# Designing a nanobody against a DUF1330 protein

The target is a bacterial DUF1330 domain-containing protein: MTAYMITYLDVTDQEAFDAYRKAAIPSLEPYRVSSLVVDGRFEVLEGMVRPKSIVILEFESMEHAKQWYESSEYAPAIPMRQQAAESSVILVEGVSDTA

The starting nanobody, numbered sequentially rather than by an antibody scheme, is: EVQLVESGGGLVQPGGSLRLSCAASGRIDRRYVTAWFRQAPGQEREFVAGISPGGDKTLYADSVRGRFTNSRDNSKNTLYLQMNSLRAEDTAVYYCAASLLLFRDYFRESDGYDYWGQGTLVTVSS

Structure prediction before any mutation:
Amino acid sequence: MTAYMITYLDVTDQEAFDAYRKAAIPSLEPYRVSSLVVDGRFEVLEGMVRPKSIVILEFESMEHAKQWYESSEYAPAIPMRQQAAESSVILVEGVSDTA
Amino acid sequence: EVQLVESGGGLVQPGGSLRLSCAASGRIDRRYVTAWFRQAPGQEREFVAGISPGGDKTLYADSVRGRFTNSRDNSKNTLYLQMNSLRAEDTAVYYCAASLLLFRDYFRESDGYDYWGQGTLVTVSS
């Protein structure tokens, strides 16, 4: 089952966020991650959620995404992200491909 | 491993044309943001042209707008920069670059790109 990591971001310290990105990007390479949305243009059609940026990453599975999130390569970057941005990180399982 | 290899540089007279190619290998695909940068001797790398995430908007530096065209052939995983009406100030080493997680504020910034080719020299000289 494909999994999606949906992150809502409000970057508050751009220099710190740059440092986070440089630490985080190499950690993704072993996990065959695809970027579906990175800071893409969006419109709020209804509701109260108003993020500044949205990132959606695609992983092979929920298990694979959790392994990355908890990995020795990525885990040290989490506090860097949290200091640089207000963020909400949601992992959601996709539907099976029936074809 | 991600690799980028530029080609097509050379010597050309002012007013001439060149087409640069960048062959991408590894996990670089259409979801990576890609761009061309250039660096003249003693200068910092400067943005030339790039393709936004999603692939439907091309950005150009003002100095090259109307003269250069950026394109991508996804079947060959190759980027192209068509350079027309070349001027002496276009002399530089040209680099292609790519990023998986590039935010909009970094589209024109070299620090936003994580993968770089070795460069190809373009010399515009009478």
């Amino acid at each position: 089952m494909t999994a999606y990591m949906i992150t809502y971001l409000d970057v508050t310290d751009q220099e710190a966020f740059d440092a986070y990105r440089k630490a985080a990007i190499p950690s993704l390479e072993p996990y065959r991650v695809s970027s579906l949305v990175v800071d893409g243009r969006f419109e709020v059609l209804e509701g109260m959620v108003r993020p500044k940026s949205i990132v959606i990453l695609e992983f092979e599975s929920m298990e694979h995404a959790k392994q990355w999130y908890e990995s020795s390569e990525y885990a040290p970057a989490i506090p860097m992200r949290q200091q640089a941005a207000e963020s909400s990180v949601i992992l959601v399982e996709g539907v099976s491909d029936t074809a | 491993e991600v690799q980028l290899v530029e080609s097509g540089g050379g010597l050309v007279q002012p007013g001439g044309s060149l087409r640069l190619s960048c062959a991408a290998s590894g996990r670089i695909d259409r979801r990576y943001v890609t761009a061309w940068f250039r660096q003249a001797p003693g200068q910092e790398r400067e943005f030339v042209a790039g393709i936004s995430p999603g692939g439907d908007k091309t950005l150009y530096a003002d100095s090259v707008r109307g003269r250069f065209t950026n394109s991508r052939d996804n079947s060959k995983n190759t980027l192209y920069l068509q350079m027309n009406s070349l001027r002496a100030e276009d002399t530089a080493v040209y680099y292609c670059a790519a990023s998986l997680l590039l935010f909009r504020d970094y589209f024109r910034e070299s620090d936003g790109y994580d993968y770089w080719g070795q460069g190809t020299l373009v010399t515009v000289s009478s």

All structures and effects on binding are computed predictions, and none has been tested by experiment.

## L100R/L101Q

In the binder's CDR3 loop, L100 rests against target S35 and hydrogen-bonds to it through the backbone. L101 touches target I25 and L28, and its backbone bonds to R21. Does L100R/L101Q leave binding intact?

No, predicted binding is severely impaired, and no reliable complex emerges. Two polar replacements probably suit this partly hydrophobic surface poorly, though their effects cannot be separated.

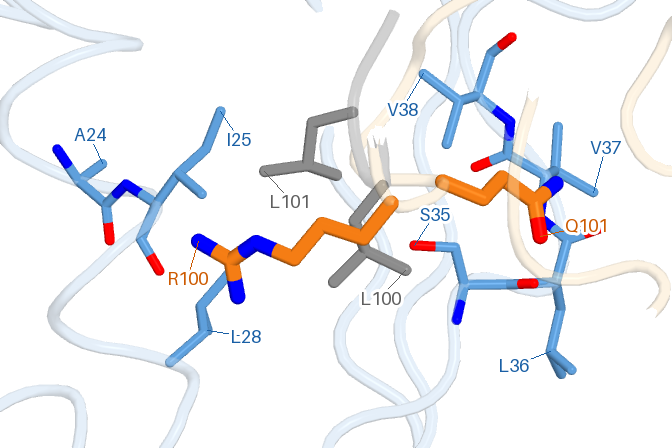
L100R/L101Q laid onto the earlier pose near target I25, L28 and S35, with old side chains gray, new ones orange and target residues blue. Each close-up shows one of several predicted models, with close polar atoms joined by dashes; the text goes by what most predictions agree on, which may be fewer bonds.

## L100P/D114Y

Binder L100 contacts target S35, while D114, also in CDR3, forms a salt bridge with target R21 and touches I25. Does L100P/D114Y weaken or strengthen binding?

It strengthens predicted binding, and both mutations are carried forward. P100 sits against target I25 and L28, and Y114 lies across K22, I25 and P26. Binder Y115 also gains contact with I25, although L101 loses it. Broader nonpolar coverage of this helical patch plausibly outweighs the lost salt bridge.

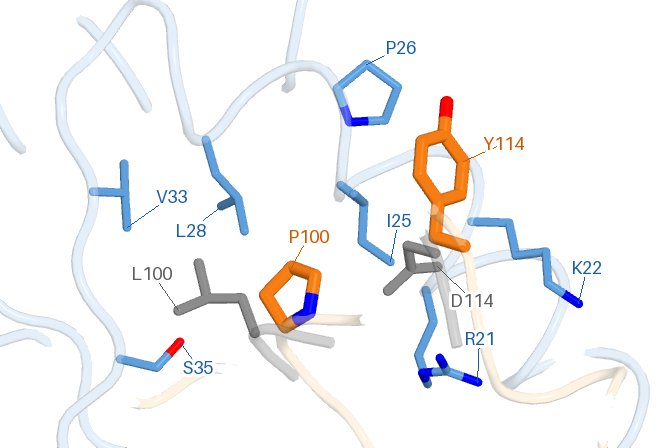
L100P/D114Y beside target R21, K22, I25, P26 and L28.

## Y114D

Binder Y114 now covers target K22, I25 and P26. Would one expect the Y114D variant to bind less well than the best design so far?

Yes, much weaker binding is expected, with no dependable placement on the target. This reversion isolates the tyrosine: with P100 present, the original aspartate no longer suffices, probably because it cannot replace the ring's packing.

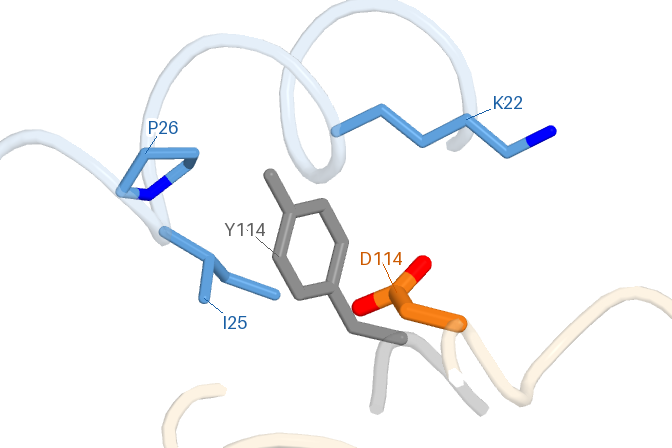
Y114D beside target K22, I25 and P26.

## Y114H

Histidine puts a smaller ring where binder Y114 meets target K22, I25 and P26. Is binding lost with Y114H?

Yes, predicted binding declines steeply, and the binder's position becomes uncertain. A ring alone seems insufficient, and histidine may be too small or too polar for this patch.

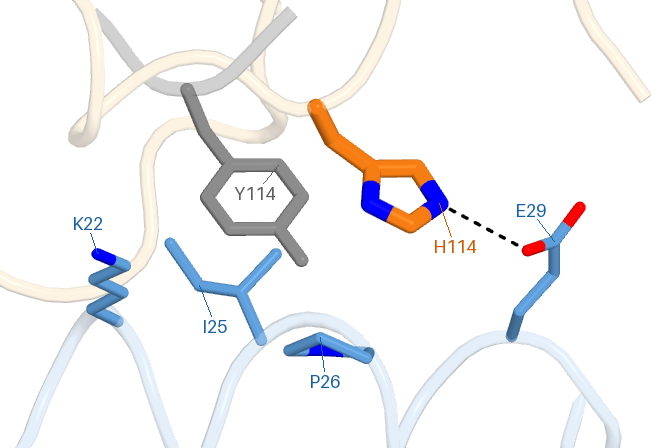
Y114H near target K22, I25, P26 and E29.

## R104E/Y106G

In CDR3, binder R104 forms a salt bridge and hydrogen bonds with target D39 and leans on R41, while Y106 touches target Q14. Does R104E/Y106G hurt binding?

Yes, it badly hurts predicted binding, leaving no trustworthy pose. Glutamate might repel D39, while glycine removes a packing side chain and may loosen the loop. Either could be responsible.

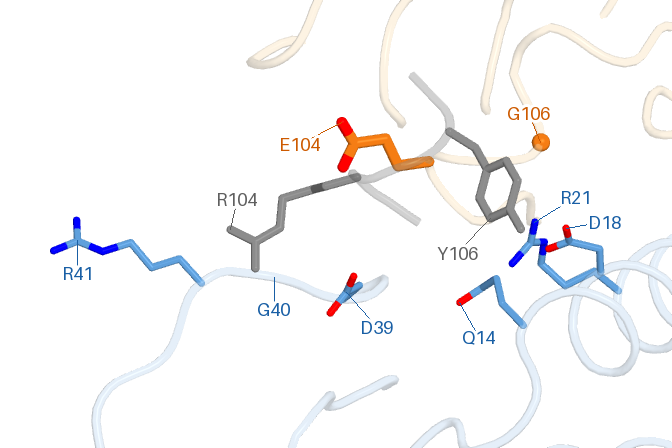
R104E/Y106G with target Q14, D39 and R41.

## G26H/L101Y

Binder G26, in CDR1, only grazes target E29. L101 rests on target L28, with its backbone bonded to R21. Does G26H/L101Y leave binding intact?

No, modeled binding is far poorer, and no clear arrangement is found. Tyrosine may be too bulky for the space beside L28, but replacing the flexible glycine could also disturb CDR1.

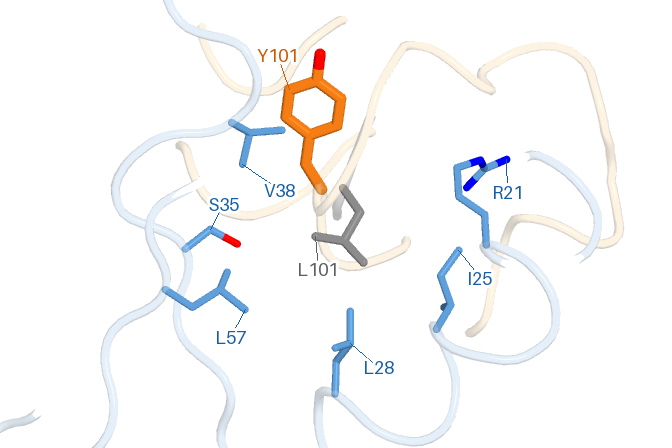
L101Y among target R21, I25, L28, V38 and L57.

## R31N

Binder R31, in CDR1, hydrogen-bonds to target S34 and forms a salt bridge with E58. Does R31N weaken or strengthen binding?

It greatly weakens predicted binding, and the complex cannot be modeled with confidence. Short, neutral asparagine presumably gives up arginine's interactions without supplying a useful substitute.

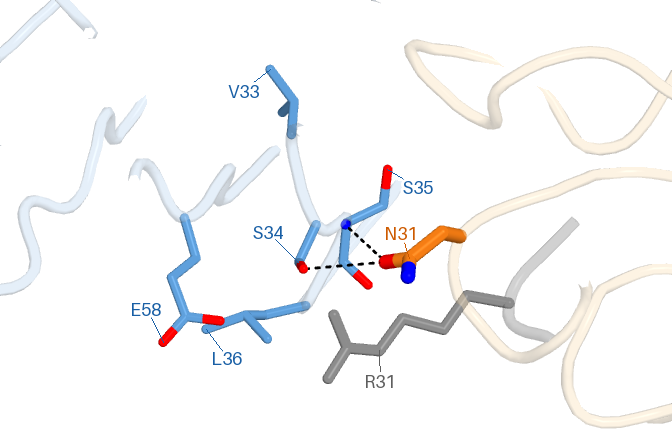
R31N near target S34, S35, L36 and E58.

## R104Y

Binder R104 pairs with target D39 and lies against R41. Is the R104Y variant expected to bind less well than the best design so far?

Yes, far weaker binding is predicted, with no convincing pose. This single mutation points to the arginine side chain itself, whose charge and flexibility likely suit acidic D39 better than a rigid, neutral ring does.

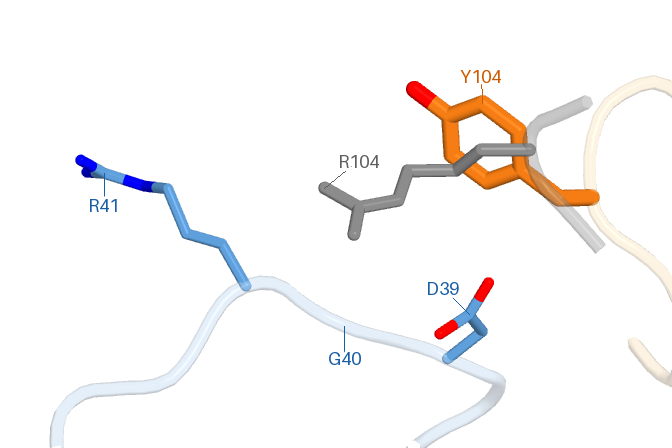
R104Y beside target D39, G40 and R41.

## R31H/D111S

Binder R31 engages target S34 and E58, and the backbone of D111, in CDR3, bonds to target K22. Is binding lost with R31H/D111S?

No, predicted binding improves, and both mutations join the best design so far. H31 hydrogen-bonds to the backbone of target S35 and nestles against S35 and L36, while S111 keeps the K22 bond. Binder P100 and L102 gain contacts with target R21. Histidine may fit this strand by combining a hydrogen bond with a flat ring that asparagine lacks, although D111S could share the credit.

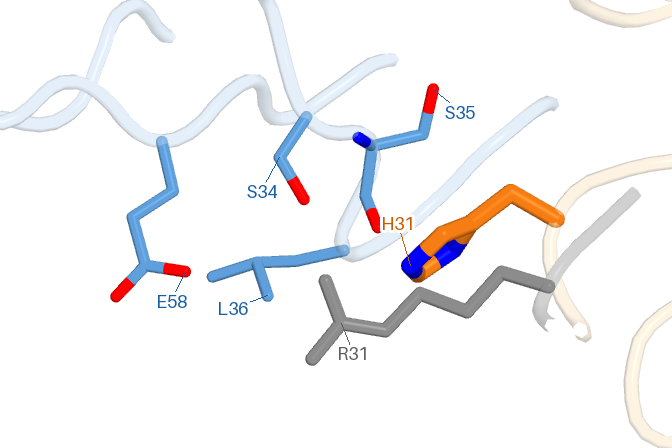
R31H beside target S34, S35, L36 and E58.

## H31L/G112E

Binder H31 lies along target S35 and L36, and G112, in CDR3, makes a backbone hydrogen bond to target R21. Does H31L/G112E hurt binding?

Yes, it hurts predicted binding. L31 touches target V33 instead and cannot make histidine's hydrogen bond. E112 adds a salt bridge to R21 but sits close to the negatively charged target D18, and binder R104 loses its contacts with target D39 and R41. These costs seem to exceed the gains, which include new bonds from binder R30 to target S35.

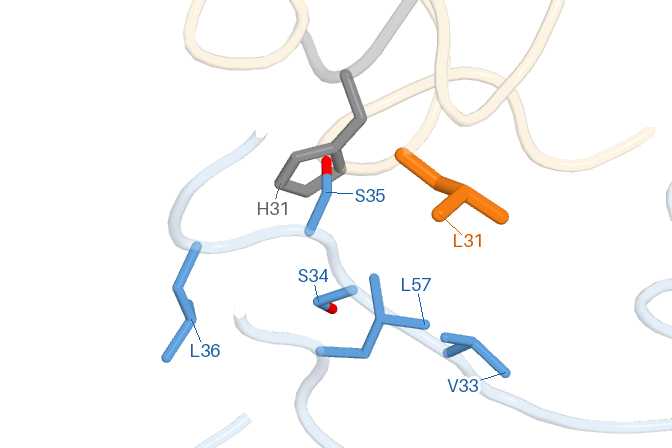
H31L near target V33, S35 and L36.

## F103Y/Y114F

Binder F103, in CDR3, sits in a pocket formed by target L9, F17, V38, D39, S53 and V55. Y114 covers target K22, I25 and P26. Does F103Y/Y114F leave binding intact?

No, predicted binding is sharply impaired. Both rings keep nearly all their neighbors, so their contacts explain little, though binder P100, R104 and S111 lose contacts with target L28, R41 and K22, respectively. Burying a hydroxyl in the largely nonpolar pocket may be costly, and removing the one at 114 may also matter.

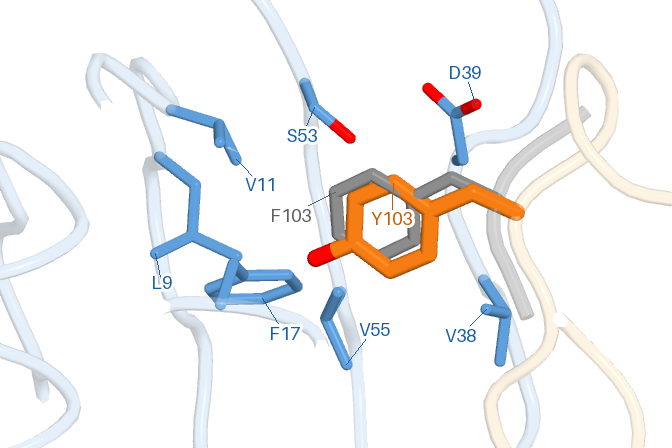
F103Y among target L9, F17, V38 and V55.

## F103Y/G112L

Binder F103 occupies that same pocket, while the backbone of G112 bonds to target R21. Does F103Y/G112L weaken or strengthen binding?

It weakens modeled binding drastically, and no reliable pose remains. This adds suspicion to Y103 without isolating it, since leucine could also crowd the loop or prevent a bend that glycine allows.

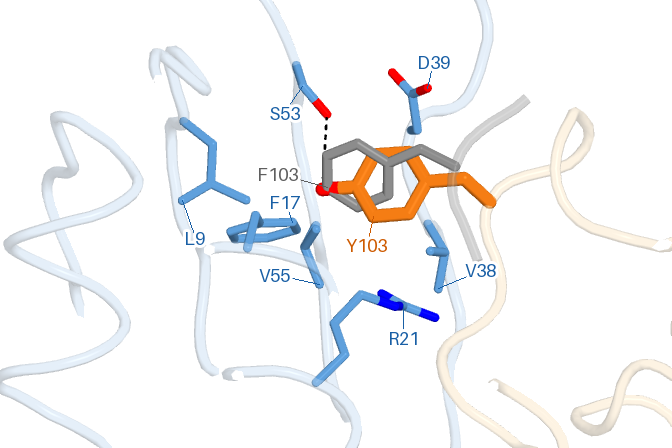
F103Y with target L9, F17, R21, V38 and V55.

## R104H/Y114L

In the best design so far, binder R104 bonds through its backbone to target D39 and touches R41, while Y114 spans target K22, I25 and P26. Would one expect the R104H/Y114L variant to bind less well?

Yes, much weaker binding is expected. H104 hydrogen-bonds to D39 but leaves R41, and L114 misses P26. Binder P100 and L101 both lose target L28, though L101 picks up I25 and V38. The shorter side chains may seat the whole loop less snugly.

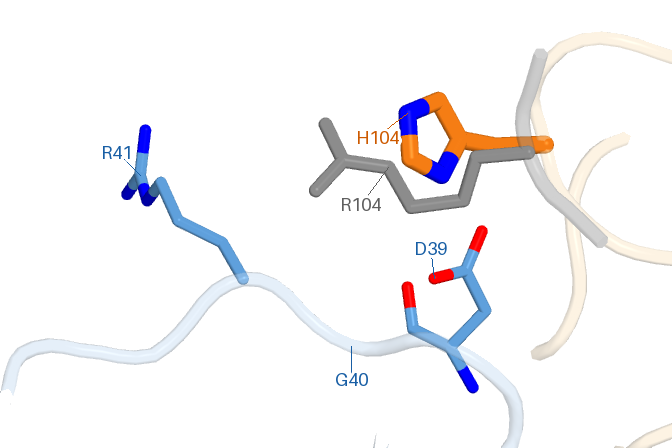
R104H beside target D39, G40 and R41.

## S99W/L101Q

Binder S99, in CDR3, hydrogen-bonds to target R21. So does the backbone of L101, whose side chain touches target L28. Is binding lost with S99W/L101Q?

Yes, computed binding falls sharply, with no credible complex. Tryptophan may crowd R21, and glutamine puts a polar group on a hydrophobic surface. Both variants containing L101Q fare badly, but neither tests it alone.

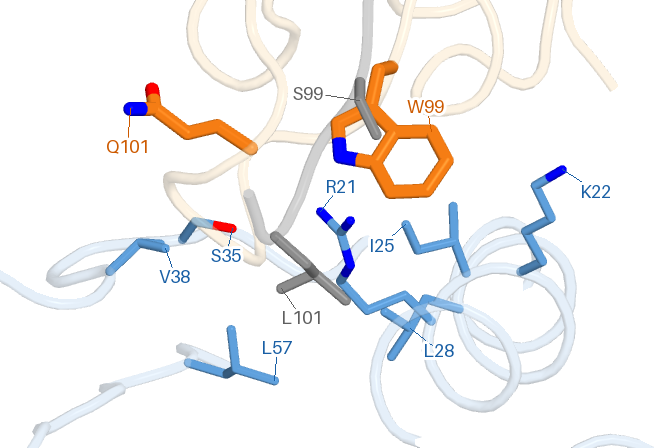
S99W/L101Q near target R21, I25 and L28.

## S111A/Y115W

The backbone of binder S111 bonds to target K22, and Y115, at the end of CDR3, rests on target I25. Does S111A/Y115W hurt binding?

No, predicted binding is essentially unchanged, and the mutations are not kept. Both contacts persist, and binder D29 gains a hydrogen bond to the backbone of target S35. The likely explanation is that the K22 bond needs no serine hydroxyl and either aromatic side chain can cover I25.

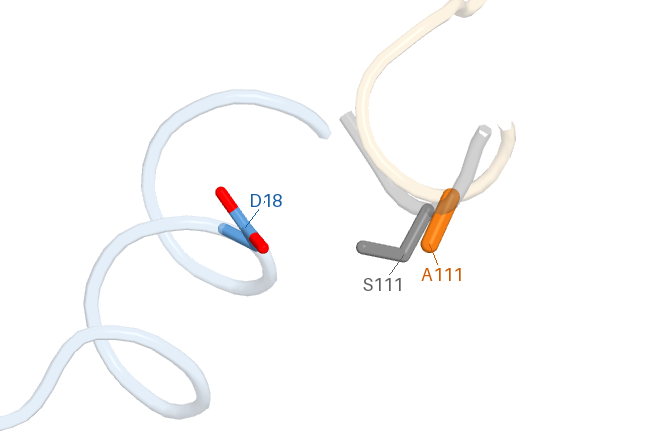
S111A with target D18.

## L102Q/Y113A

Within CDR3, binder L102 lies against target R21, and Y113 just brushes target K22. Does L102Q/Y113A leave binding intact?

No, predicted binding is greatly impaired, and the pose is unresolved. Such modest contacts do not readily explain the loss. One or both residues may help hold CDR3 in shape.

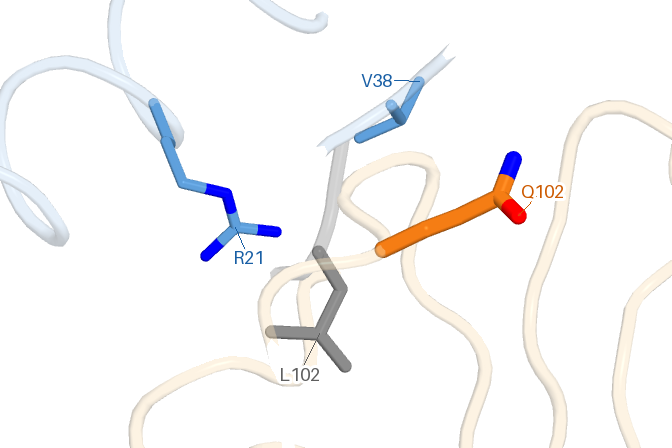
L102Q laid onto the earlier pose beside target R21 and V38.

## L101V/Y114K

Binder L101 contacts target R21 and L28, and Y114 lies over target K22, I25 and P26. Does L101V/Y114K weaken or strengthen binding?

It severely weakens predicted binding, with no well-defined complex. Valine may fall short of L28, while lysine removes the ring and could bring a like charge near K22.

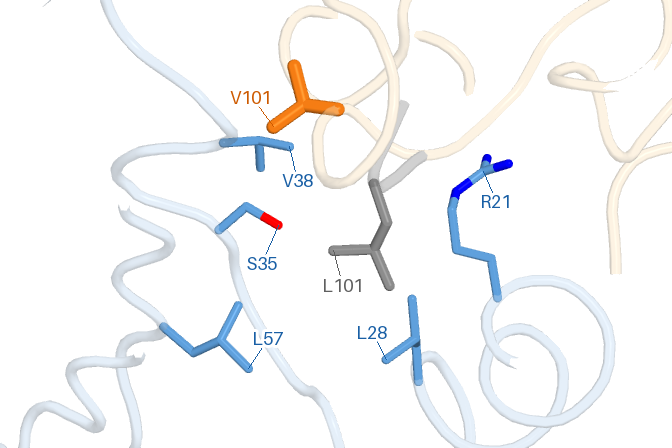
L101V laid onto the earlier pose near target R21, L28 and V38.

## P100R/L102I

Binder P100 sits on target I25 and L28 and bonds through its backbone to R21, which binder L102 also touches. Is the P100R/L102I variant expected to bind less well than the best design so far?

Yes, far weaker binding is predicted. R100 trades proline's contacts for a hydrogen bond to the backbone of target V33, and I102 only skims R21 and V38. Binder S99 also loses its bond to R21. The new polar contact probably cannot repay the lost packing, though either mutation may contribute.

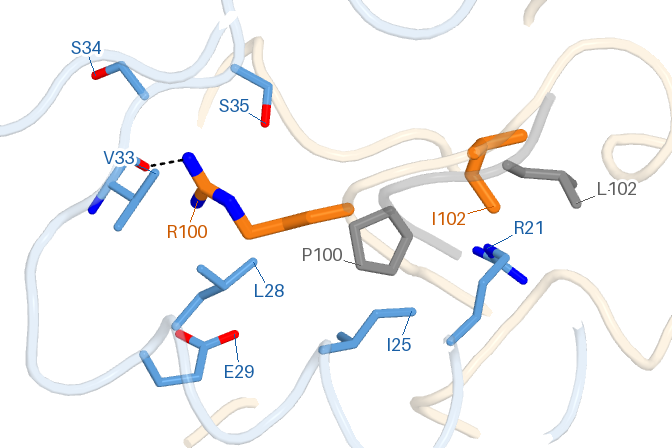
P100R/L102I among target R21, I25, L28 and V33.

## S99D

Binder S99 hydrogen-bonds to target R21. Is binding lost with S99D?

No, predicted binding improves, and the mutation is kept. D99 forms a salt bridge with R21, a kind of pairing given up with D114Y. Binder V2 and R27 gain backbone bonds to target E29, while P100 and L102 lose their R21 contacts. A compact acidic residue likely complements the arginine better than serine does, while leaving Y114 free to cover the helix.

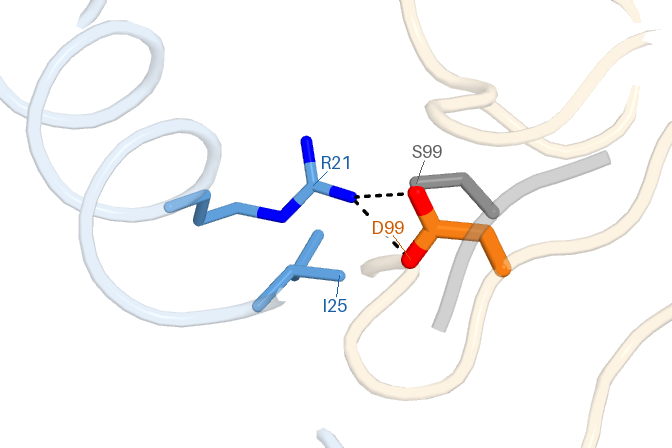
S99D beside target R21 and I25.

## R31H/S99D/L100P/D111S/D114Y

The best design overall carries these five mutations. It is predicted to bind far better than the starting nanobody, with a confidently modeled interface.

Its sequence is: EVQLVESGGGLVQPGGSLRLSCAASGRIDRHYVTAWFRQAPGQEREFVAGISPGGDKTLYADSVRGRFTNSRDNSKNTLYLQMNSLRAEDTAVYYCAADPLLFRDYFRESSGYYYWGQGTLVTVSS

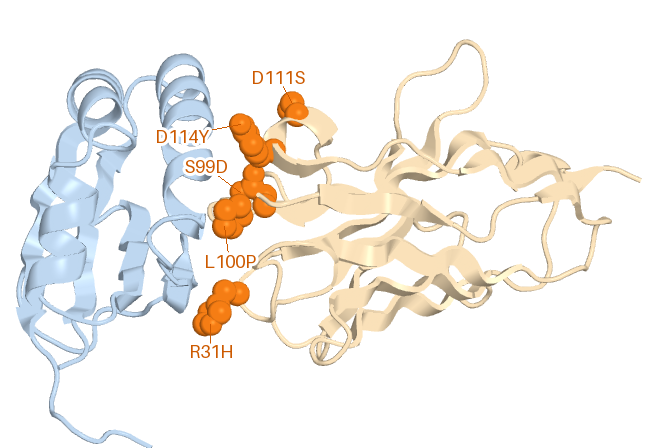
The whole final complex, with the target pale blue, the binder pale orange and the side chains that differ from the start as orange spheres.

## What this target wants from a binder

The predictions favor an interface carried by CDR3 across two largely hydrophobic sites. Binder F103 fills the pocket around target L9, F17, V38 and V55. Binder P100, L101, Y114 and Y115 cover the helical patch around target I25 and L28. Tyrosine is strongly preferred at 114 over aspartate or histidine, whereas 115 appears to accept tryptophan and 111 alanine.

Around this core, the models favor matched polar partners: binder D99 for target R21, binder R104 for target D39, and a hydrogen-bonding ring, binder H31, for the target strand at S35 and L36.

The predictions argue directly against asparagine at binder position 31 and tyrosine at 104. Evidence from paired mutations is less certain, but it discourages arginine at 100, a hydroxyl on the ring at 103, an acid at 104, and replacing L101, L102 or G112.